Mutational analysis of a nanobody modelled on a HicA family toxin

The surface covered by the binder spanned strands of the target, a loop bearing aromatic and basic side chains, and the helix following that loop. The target was an addiction module toxin of the HicA family from candidate phyla bacteria, and the binder was a 125-residue nanobody. All structures were computed, and every statement about binding rests on a prediction of the interface, not on a measurement.

Target sequence: MPRITPIHWRKLLKVLEMEGAIVVGQTGDHIELKKPGAIRRLVVPRYKNIPVFIIENNLKTAGISRQRYFELLRKV

Starting nanobody: DVQLVESGGGSVQAGGSLRLSCAASGKNFRIYDMGWFRQAPGKEREGVAAGLYRPGVAYYADSVKGRFTVSLDNAENTVYLQMNSLKPEDTALYYCAAYVGKDDDDDDEGDIAYWGQGTQVTVSS

Folding the sequences together gives this model.
């Protein structure tokens, strides 16, 4: 089973956009996205290597399964 | 020129609570993000909690969700980690980290610009 590892913020942003999240703004070093059905906004910090727990929290909020995440990650 | 100093570590029995503090100091800096990381003996450093500046946004590792709370005191340039219902598995050296980089295109540095020296937390069964 592959592990989720740190990734560049542009890759995480692309994954979220491919699953229907829409950039609605930026505050400092953070990109904010809205996804219909999510209980809160998604926040992608502009880190070169986003820590795994931040990736996992974004996926959970966005309703993206681990399997789907890896499928999307291959396309970014 | 940012310095981060953690405090509040110590020894506690399982089920107990501790509150860690991380005081940030330096000239002409802004803290955009503050995070907590930990490293247990023989393990890799792992992320624990991150407090983002927009209200209602904080991220937690699954292993600490519901037990740990991150908070920020802007007036004191201090971030806190409230640790409740502590378990022996939480024993680790806890580090505060801050990101103060630019939001521009030249970012071949690391993703966390500054680290504290760490504060030890030991939870006895």
């Amino acid at each position: 089973m592959p592990r989720i590892t740190p990734i560049h913020w542009r890759k995480l942003l692309k994954v979220l956009e491919m699953e229907g999240a829409i950039v609605v703004g930026q505050t400092g070093d953070h990109i904010e996205l809205k996804k219909p059905g999510a209980i809160r906004r998604l926040v992608v910090p502009r880190y070169k290597n986003i820590p795994v727990f931040i990736i996992e929290n974004n996926l959970k909020t966005a309703g993206i399964s681990r399997q789907r995440y890896f499928e999307l990650l291959r396309k970014v | 020129d940012v310095q981060l100093v953690e405090s509040g570590g110590g020894s506690v029995q399982a089920g107990g609570s501790l509150r860690l503090s991380c005081a940030a100091s330096g000239k002409n800096f802004r803290i955009y993000d503050m995070g907590w990381f930990r490293q247990a003996p023989g393990k890799e450093r792992e992320g624990v909690a991150a407090g983002l500046y927009r209200p209602g946004v904080a991220y937690y590792a699954d292993s600490v969700k519901g037990r740990f709370t991150v908070s920020l005191d802007n007036a004191e340039n201090t971030v806190y980690l409230q640790m409740n219902s502590l378990k022996p598995e939480d024993t680790a050296l806890y580090y505060c980290a801050a990101y103060v980089g630019k939001d521009d295109d030249d970012d071949d540095e690391g993703d966390i610009a500054y680290w504290g020296q760490g504060t030890q937390v030991t939870v006895s069964s």

Residues are numbered sequentially along each chain, not by an antibody scheme. In the starting model, binder D33 in CDR1 hydrogen-bonded to target H30 and Y47. From CDR2, L52 lay against target H30 and V43, while Y59 reached the helix at target F53, I54, N57 and N58. CDR3 met the target loop at Y47 and K48. Each variant was compared with the reference, the best design up to that point, which was initially the starting nanobody.

1. The CDR3 mutations Y99W and G110I together were predicted to make the nanobody bind much more tightly. Tryptophan kept the tyrosine's contact with target Y47 and extended to P51. Whereas glycine had made no stable contact, I110 lay against target D29 and Y47 and formed a main-chain hydrogen bond with K48. Binder D111 also gained a hydrogen bond to target N49, and F37 reached target F53. The larger nonpolar side chains probably covered the loop more fully, although their contributions were not separated. This variant became the reference.

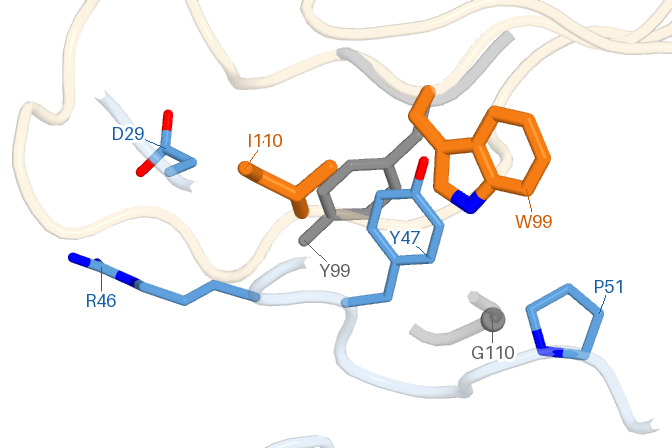
Y99W and G110I near target D29, R46, Y47 and P51, with the old binder laid onto the new pose (old side chains gray, new ones orange, target residues blue). Here and below, any dashes link polar atoms that lie close in one sampled model; the text counts only contacts that most of the models share.

2. With Y32F in CDR1, predicted binding was unchanged. Phenylalanine rested against target D29 just as tyrosine had, suggesting that the hydroxyl group contributed little. The reference was retained.

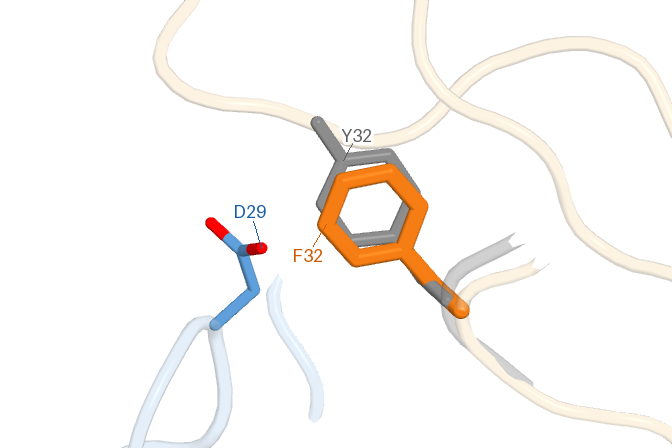
Y32F beside target D29.

3. The CDR2 pair P55A and A58T left predicted binding about the same. Neither original residue had a persistent partner on the target. A55 now touched target H30 and V43, while T58 remained unengaged. Binder I110 gained a main-chain hydrogen bond with target R46, but binder R54 lost its salt bridge to target E32, and D111 its bond to target N49. These gains and losses may have balanced, and the pair was not adopted.

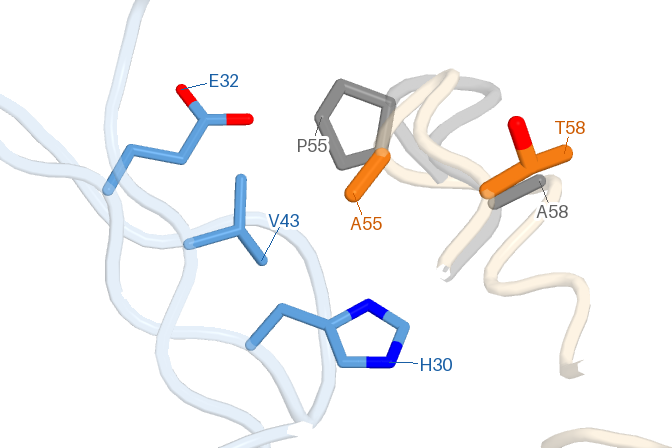
P55A and A58T, with target H30, E32 and V43.

4. A variant combining D33M in CDR1 with L52F in CDR2 was expected to be a much weaker binder. Methionine lay against target Y47 and I54 but could not reproduce the aspartate's hydrogen bonds to H30 and Y47. Phenylalanine widened the contact of position 52 from target H30 to V43 and P45 as well. The added nonpolar contact apparently failed to make up for the lost polar bonds, though either mutation could have been responsible. Both were discarded.

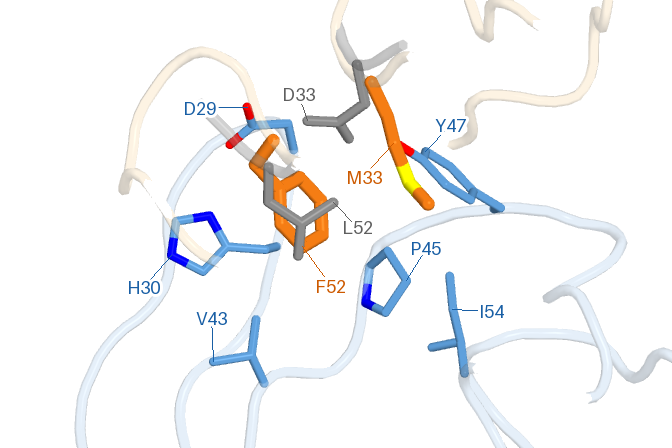
D33M and L52F among target D29, H30, V43, P45, Y47 and I54.

5. Introducing Y53H and P55K into CDR2 made no appreciable difference to predicted binding. Binder Y53 had only grazed target H30, and histidine made no lasting contact. K55 reached target T27 and formed a salt bridge with target E32, while binder R54 lost its own. One positive side chain seemed simply to have replaced another at that glutamate, and the reference stood.

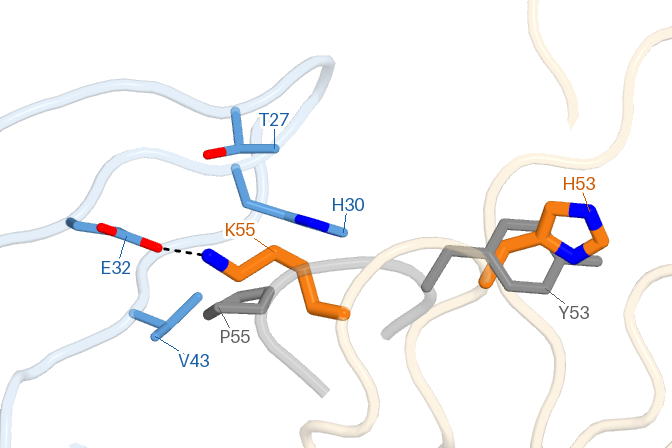
Y53H and P55K near target T27, H30, E32 and V43.

6. D33E in CDR1 was predicted to bind far more weakly. Glutamate preserved the charge, the hydrogen bond to target H30 and the contact with target Y47, but no longer hydrogen-bonded to that tyrosine. Since only a methylene group had been added, the site appeared to require a carboxylate at just the right distance to engage both residues. Aspartate was kept.

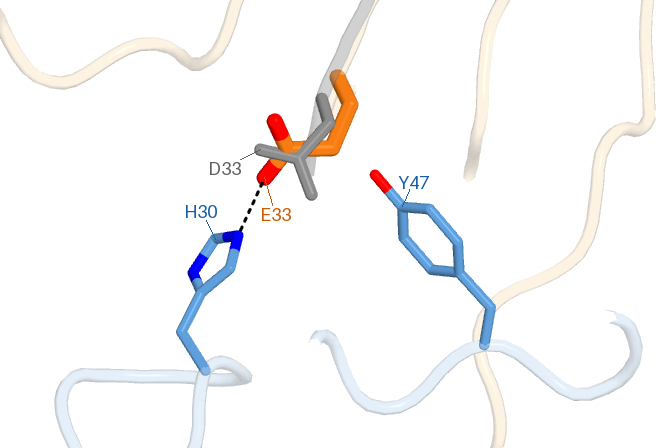
D33E with target H30 and Y47.

7. Predicted binding was reduced by D111H in CDR3. The aspartate had lain along target K48 and hydrogen-bonded to N49, whereas histidine scarcely reached K48. Farther away, binder D62 lost its salt bridge with target K60. A small acidic residue plausibly suited the neighbouring lysine better than a largely neutral ring did, and the mutation was dropped.

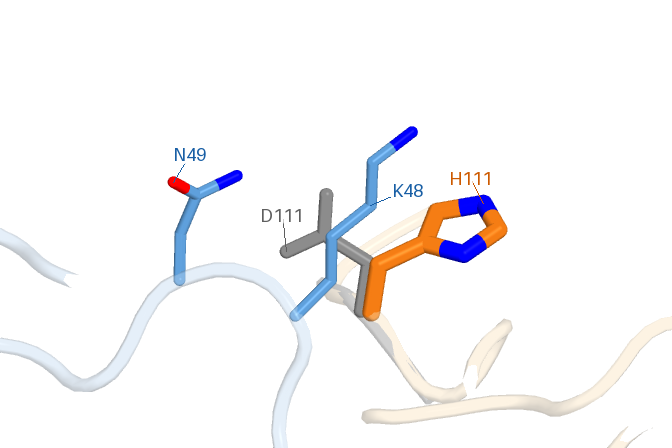
D111H beside target K48 and N49.

8. I110E, also in CDR3, was expected to give a weaker binder. The contacts of isoleucine with target D29 and Y47 disappeared, as did the main-chain bond to K48, leaving glutamate only a glancing contact with that lysine. Binder D111 now touched target Y47 but lost its bond to N49. A carboxylate was probably ill suited to a site between an aromatic ring and another acid, despite the nearby positive charge. Isoleucine remained in the reference.

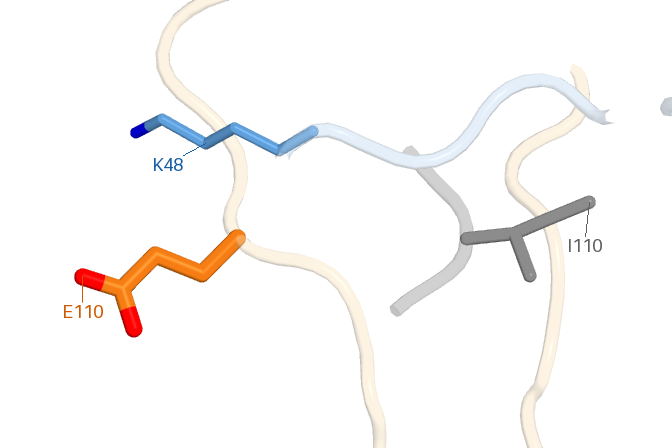
I110E near target K48, with the old binder laid onto the new pose.

9. The variant carrying R54E in CDR2 and W99T in CDR3 was predicted to bind more weakly. Binder position 54 gave up its salt bridge with target E32, instead touching T27 and hydrogen-bonding through its backbone to H30. Threonine still met target Y47 but fell short of P51. Both the charge reversal near E32 and the loss of the broad indole ring were credible causes, and neither mutation was carried forward.

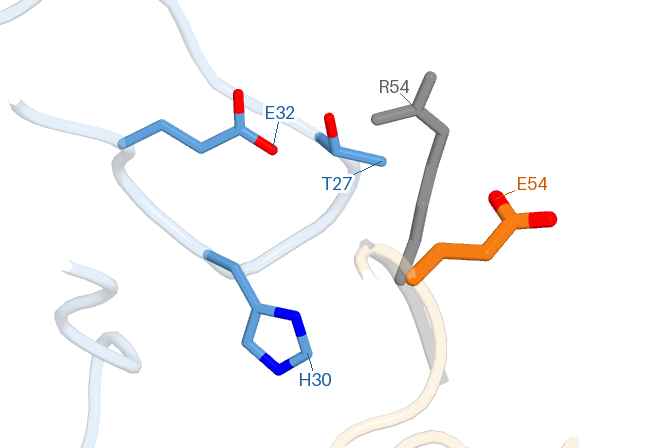
R54E with target T27, H30 and E32.

10. When R54A in CDR2 was paired with D111A in CDR3, predicted binding was sharply reduced. Binder A54 touched target H30 in place of the salt bridge to E32, and A111 merely brushed target R46, Y47 and K48. Binder I110, although not mutated, lost its contacts with target D29 and Y47. This suggested that the damage extended to the seating of CDR3, but it could not be assigned to either alanine alone. The reference was kept.

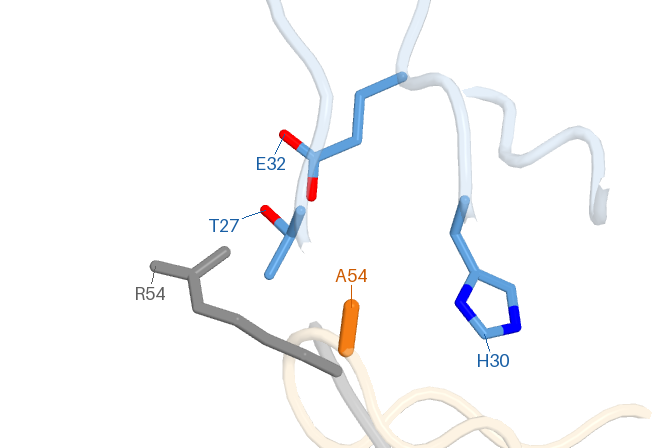
R54A with target T27, H30 and E32.

11. Y32L in CDR1 together with L52V in CDR2 yielded what was expected to be a weaker binder. Binder L32 maintained the contact with target D29, but the shorter V52 no longer reached target H30. The contacts therefore pointed to the valine, although a need for an aromatic ring at binder position 32 could not be excluded. The pair was rejected.

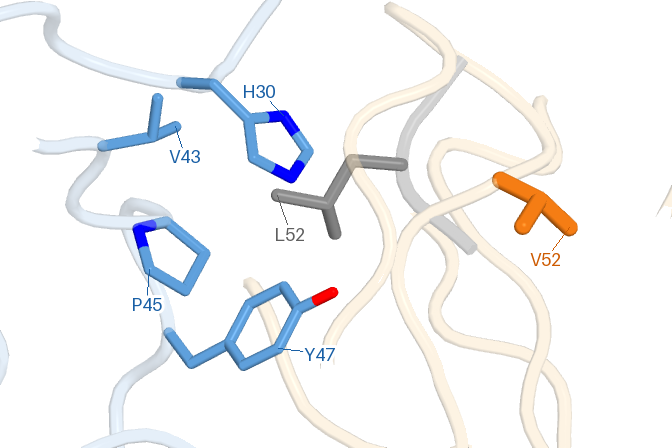
L52V near target H30, V43, P45 and Y47.

12. The CDR2 mutations R54I and Y59R were predicted to weaken binding greatly. No reliable complex was obtained, so the new contacts could not be assessed. In the reference, binder R54 had paired with target E32, and Y59 had rested on target F53, I54 and N57 while hydrogen-bonding to N58 and the backbone of V43. A flexible, charged arginine would be a poor substitute for a ring in that partly nonpolar site, but its effect was not isolated. Neither mutation was retained.

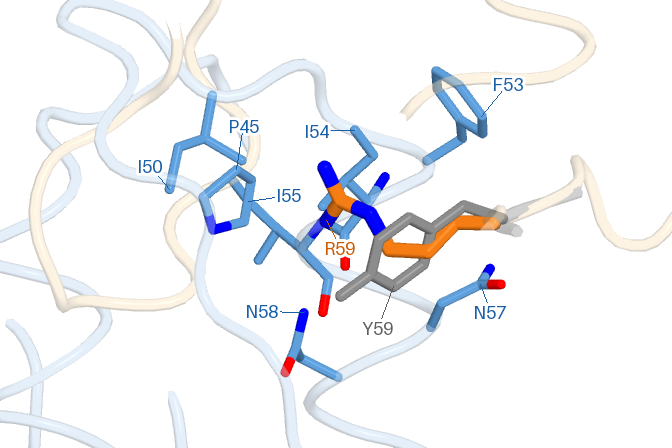
Y59R near target P45, F53, I54, N57 and N58, with the variant laid onto the earlier design's pose.

13. N28T in CDR1 had essentially no effect on predicted binding. Neither asparagine nor threonine engaged the target consistently, as would be expected of a position outside the interface. The reference did not change.

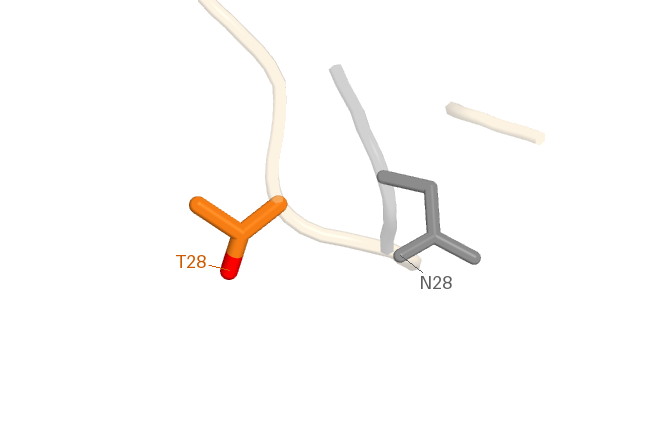
N28T, with the old binder laid onto the new pose and no target residue close enough to be drawn.

14. With L52A in CDR2 and D111Y in CDR3, the nanobody was expected to be a far weaker binder. The variant could not be placed on the target with confidence. It lacked both the leucine that had met target H30 and the aspartate that had met target K48 and N49. The result agreed with the earlier losses involving these positions, without showing which mattered more, and the variant was set aside.

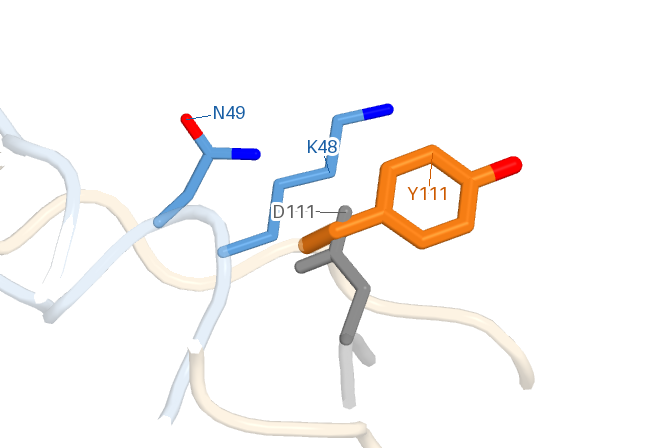
D111Y near target K48 and N49, with the variant laid onto the earlier design's pose.

15. Predicted binding fell steeply for D33Y in CDR1 combined with L52A in CDR2. Again, the modelled pose was too uncertain to interpret. Both original side chains had contacted target H30, and a bulky tyrosine seemed unlikely to fit where even glutamate had been poorly tolerated. The alanine may also have contributed, and both mutations were discarded.

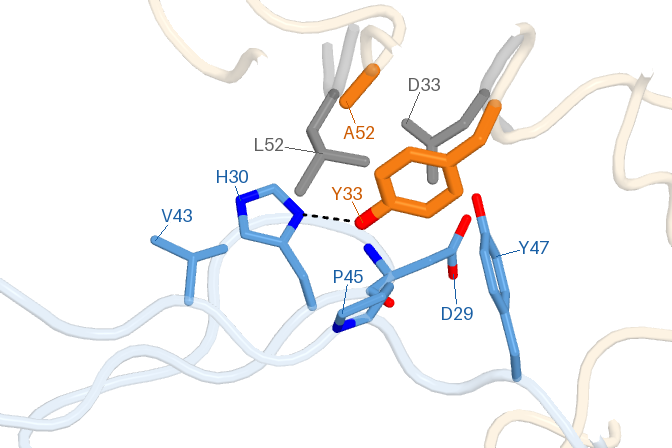
D33Y and L52A, with target D29, H30, V43, P45 and Y47.

16. P55A alone in CDR2 was predicted to bind more tightly. As in variant 3, alanine settled against target H30 and V43, where proline had made no stable contact. Removing the proline ring may have let the loop approach the strands. The links from binder R54 to target E32 and from D111 to target N49 were both lost, so neither appeared essential. Comparison with variant 3 suggested that A58T had offset the benefit, for reasons the contacts did not reveal. This variant became the new reference.

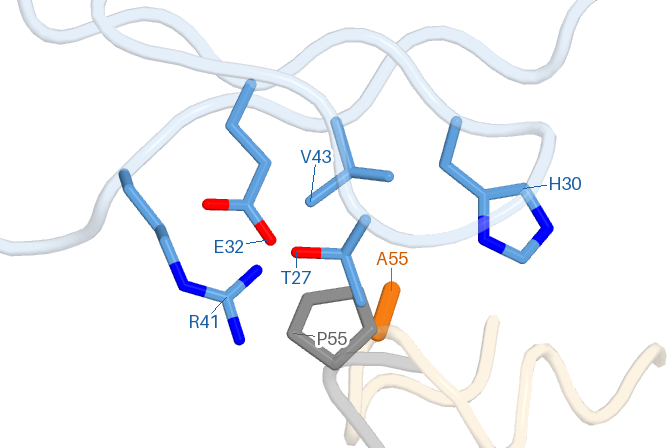
P55A with target T27, H30, E32, R41 and V43.

17. On that background, R54S in CDR2 was expected to produce a weaker binder. The arginine had by then only a marginal contact with target T27, whereas serine hydrogen-bonded to target H30 and the backbone of T27. These new bonds did not explain the outcome. Binder D33 came close to the like-charged target D29, however, and removing a positive charge from this acidic neighbourhood may have been unfavourable. Arginine was retained.

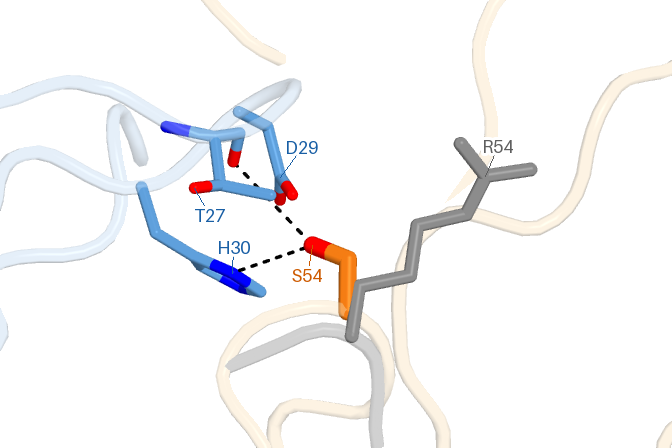
R54S with target T27, D29 and H30.

The best design overall was variant 16, which carried P55A, Y99W and G110I. It was predicted to bind much more tightly than the starting nanobody, although confidence in its modelled interface was only moderate.

Final nanobody: DVQLVESGGGSVQAGGSLRLSCAASGKNFRIYDMGWFRQAPGKEREGVAAGLYRAGVAYYADSVKGRFTVSLDNAENTVYLQMNSLKPEDTALYYCAAWVGKDDDDDDEIDIAYWGQGTQVTVSS

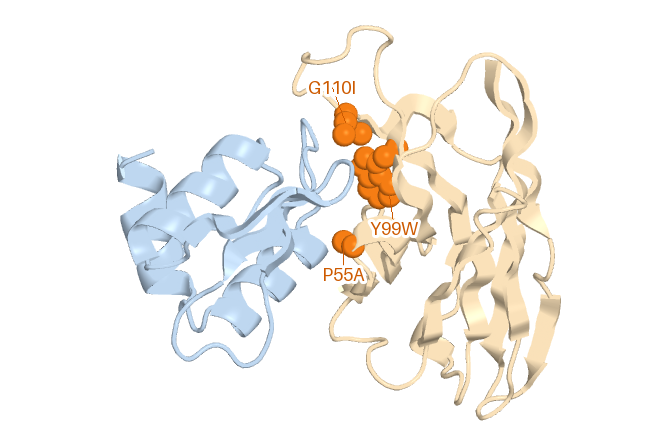
The whole final complex, with the target in pale blue, the binder in pale orange and side chains that differ from the start as orange spheres.

Taken together, the predictions favored a binder that surrounded target Y47 and H30 with a precisely placed acid and well-fitting nonpolar groups. Aspartate at binder position 33 bridged the two residues, and every variant that replaced it fared much worse. Tryptophan at 99 and isoleucine at 110 covered the target loop, with the backbone of 110 pairing with target R46 and K48. Against the strands, the preferred residues were leucine at binder position 52 and alanine at 55. Binder Y59 occupied the helix site, although it was never mutated alone.

The predictions also favored keeping aspartate at binder position 111, beside target K48, and arginine at 54, even without a persistent salt bridge. Binder positions 28 and 32 tolerated conservative changes. The changes to avoid were lengthening D33, placing an acid at 110, removing the charge at 54 or 111 and, on evidence from paired mutations only, shortening L52 or replacing Y59. Additional contacts alone were no guarantee of better predicted binding.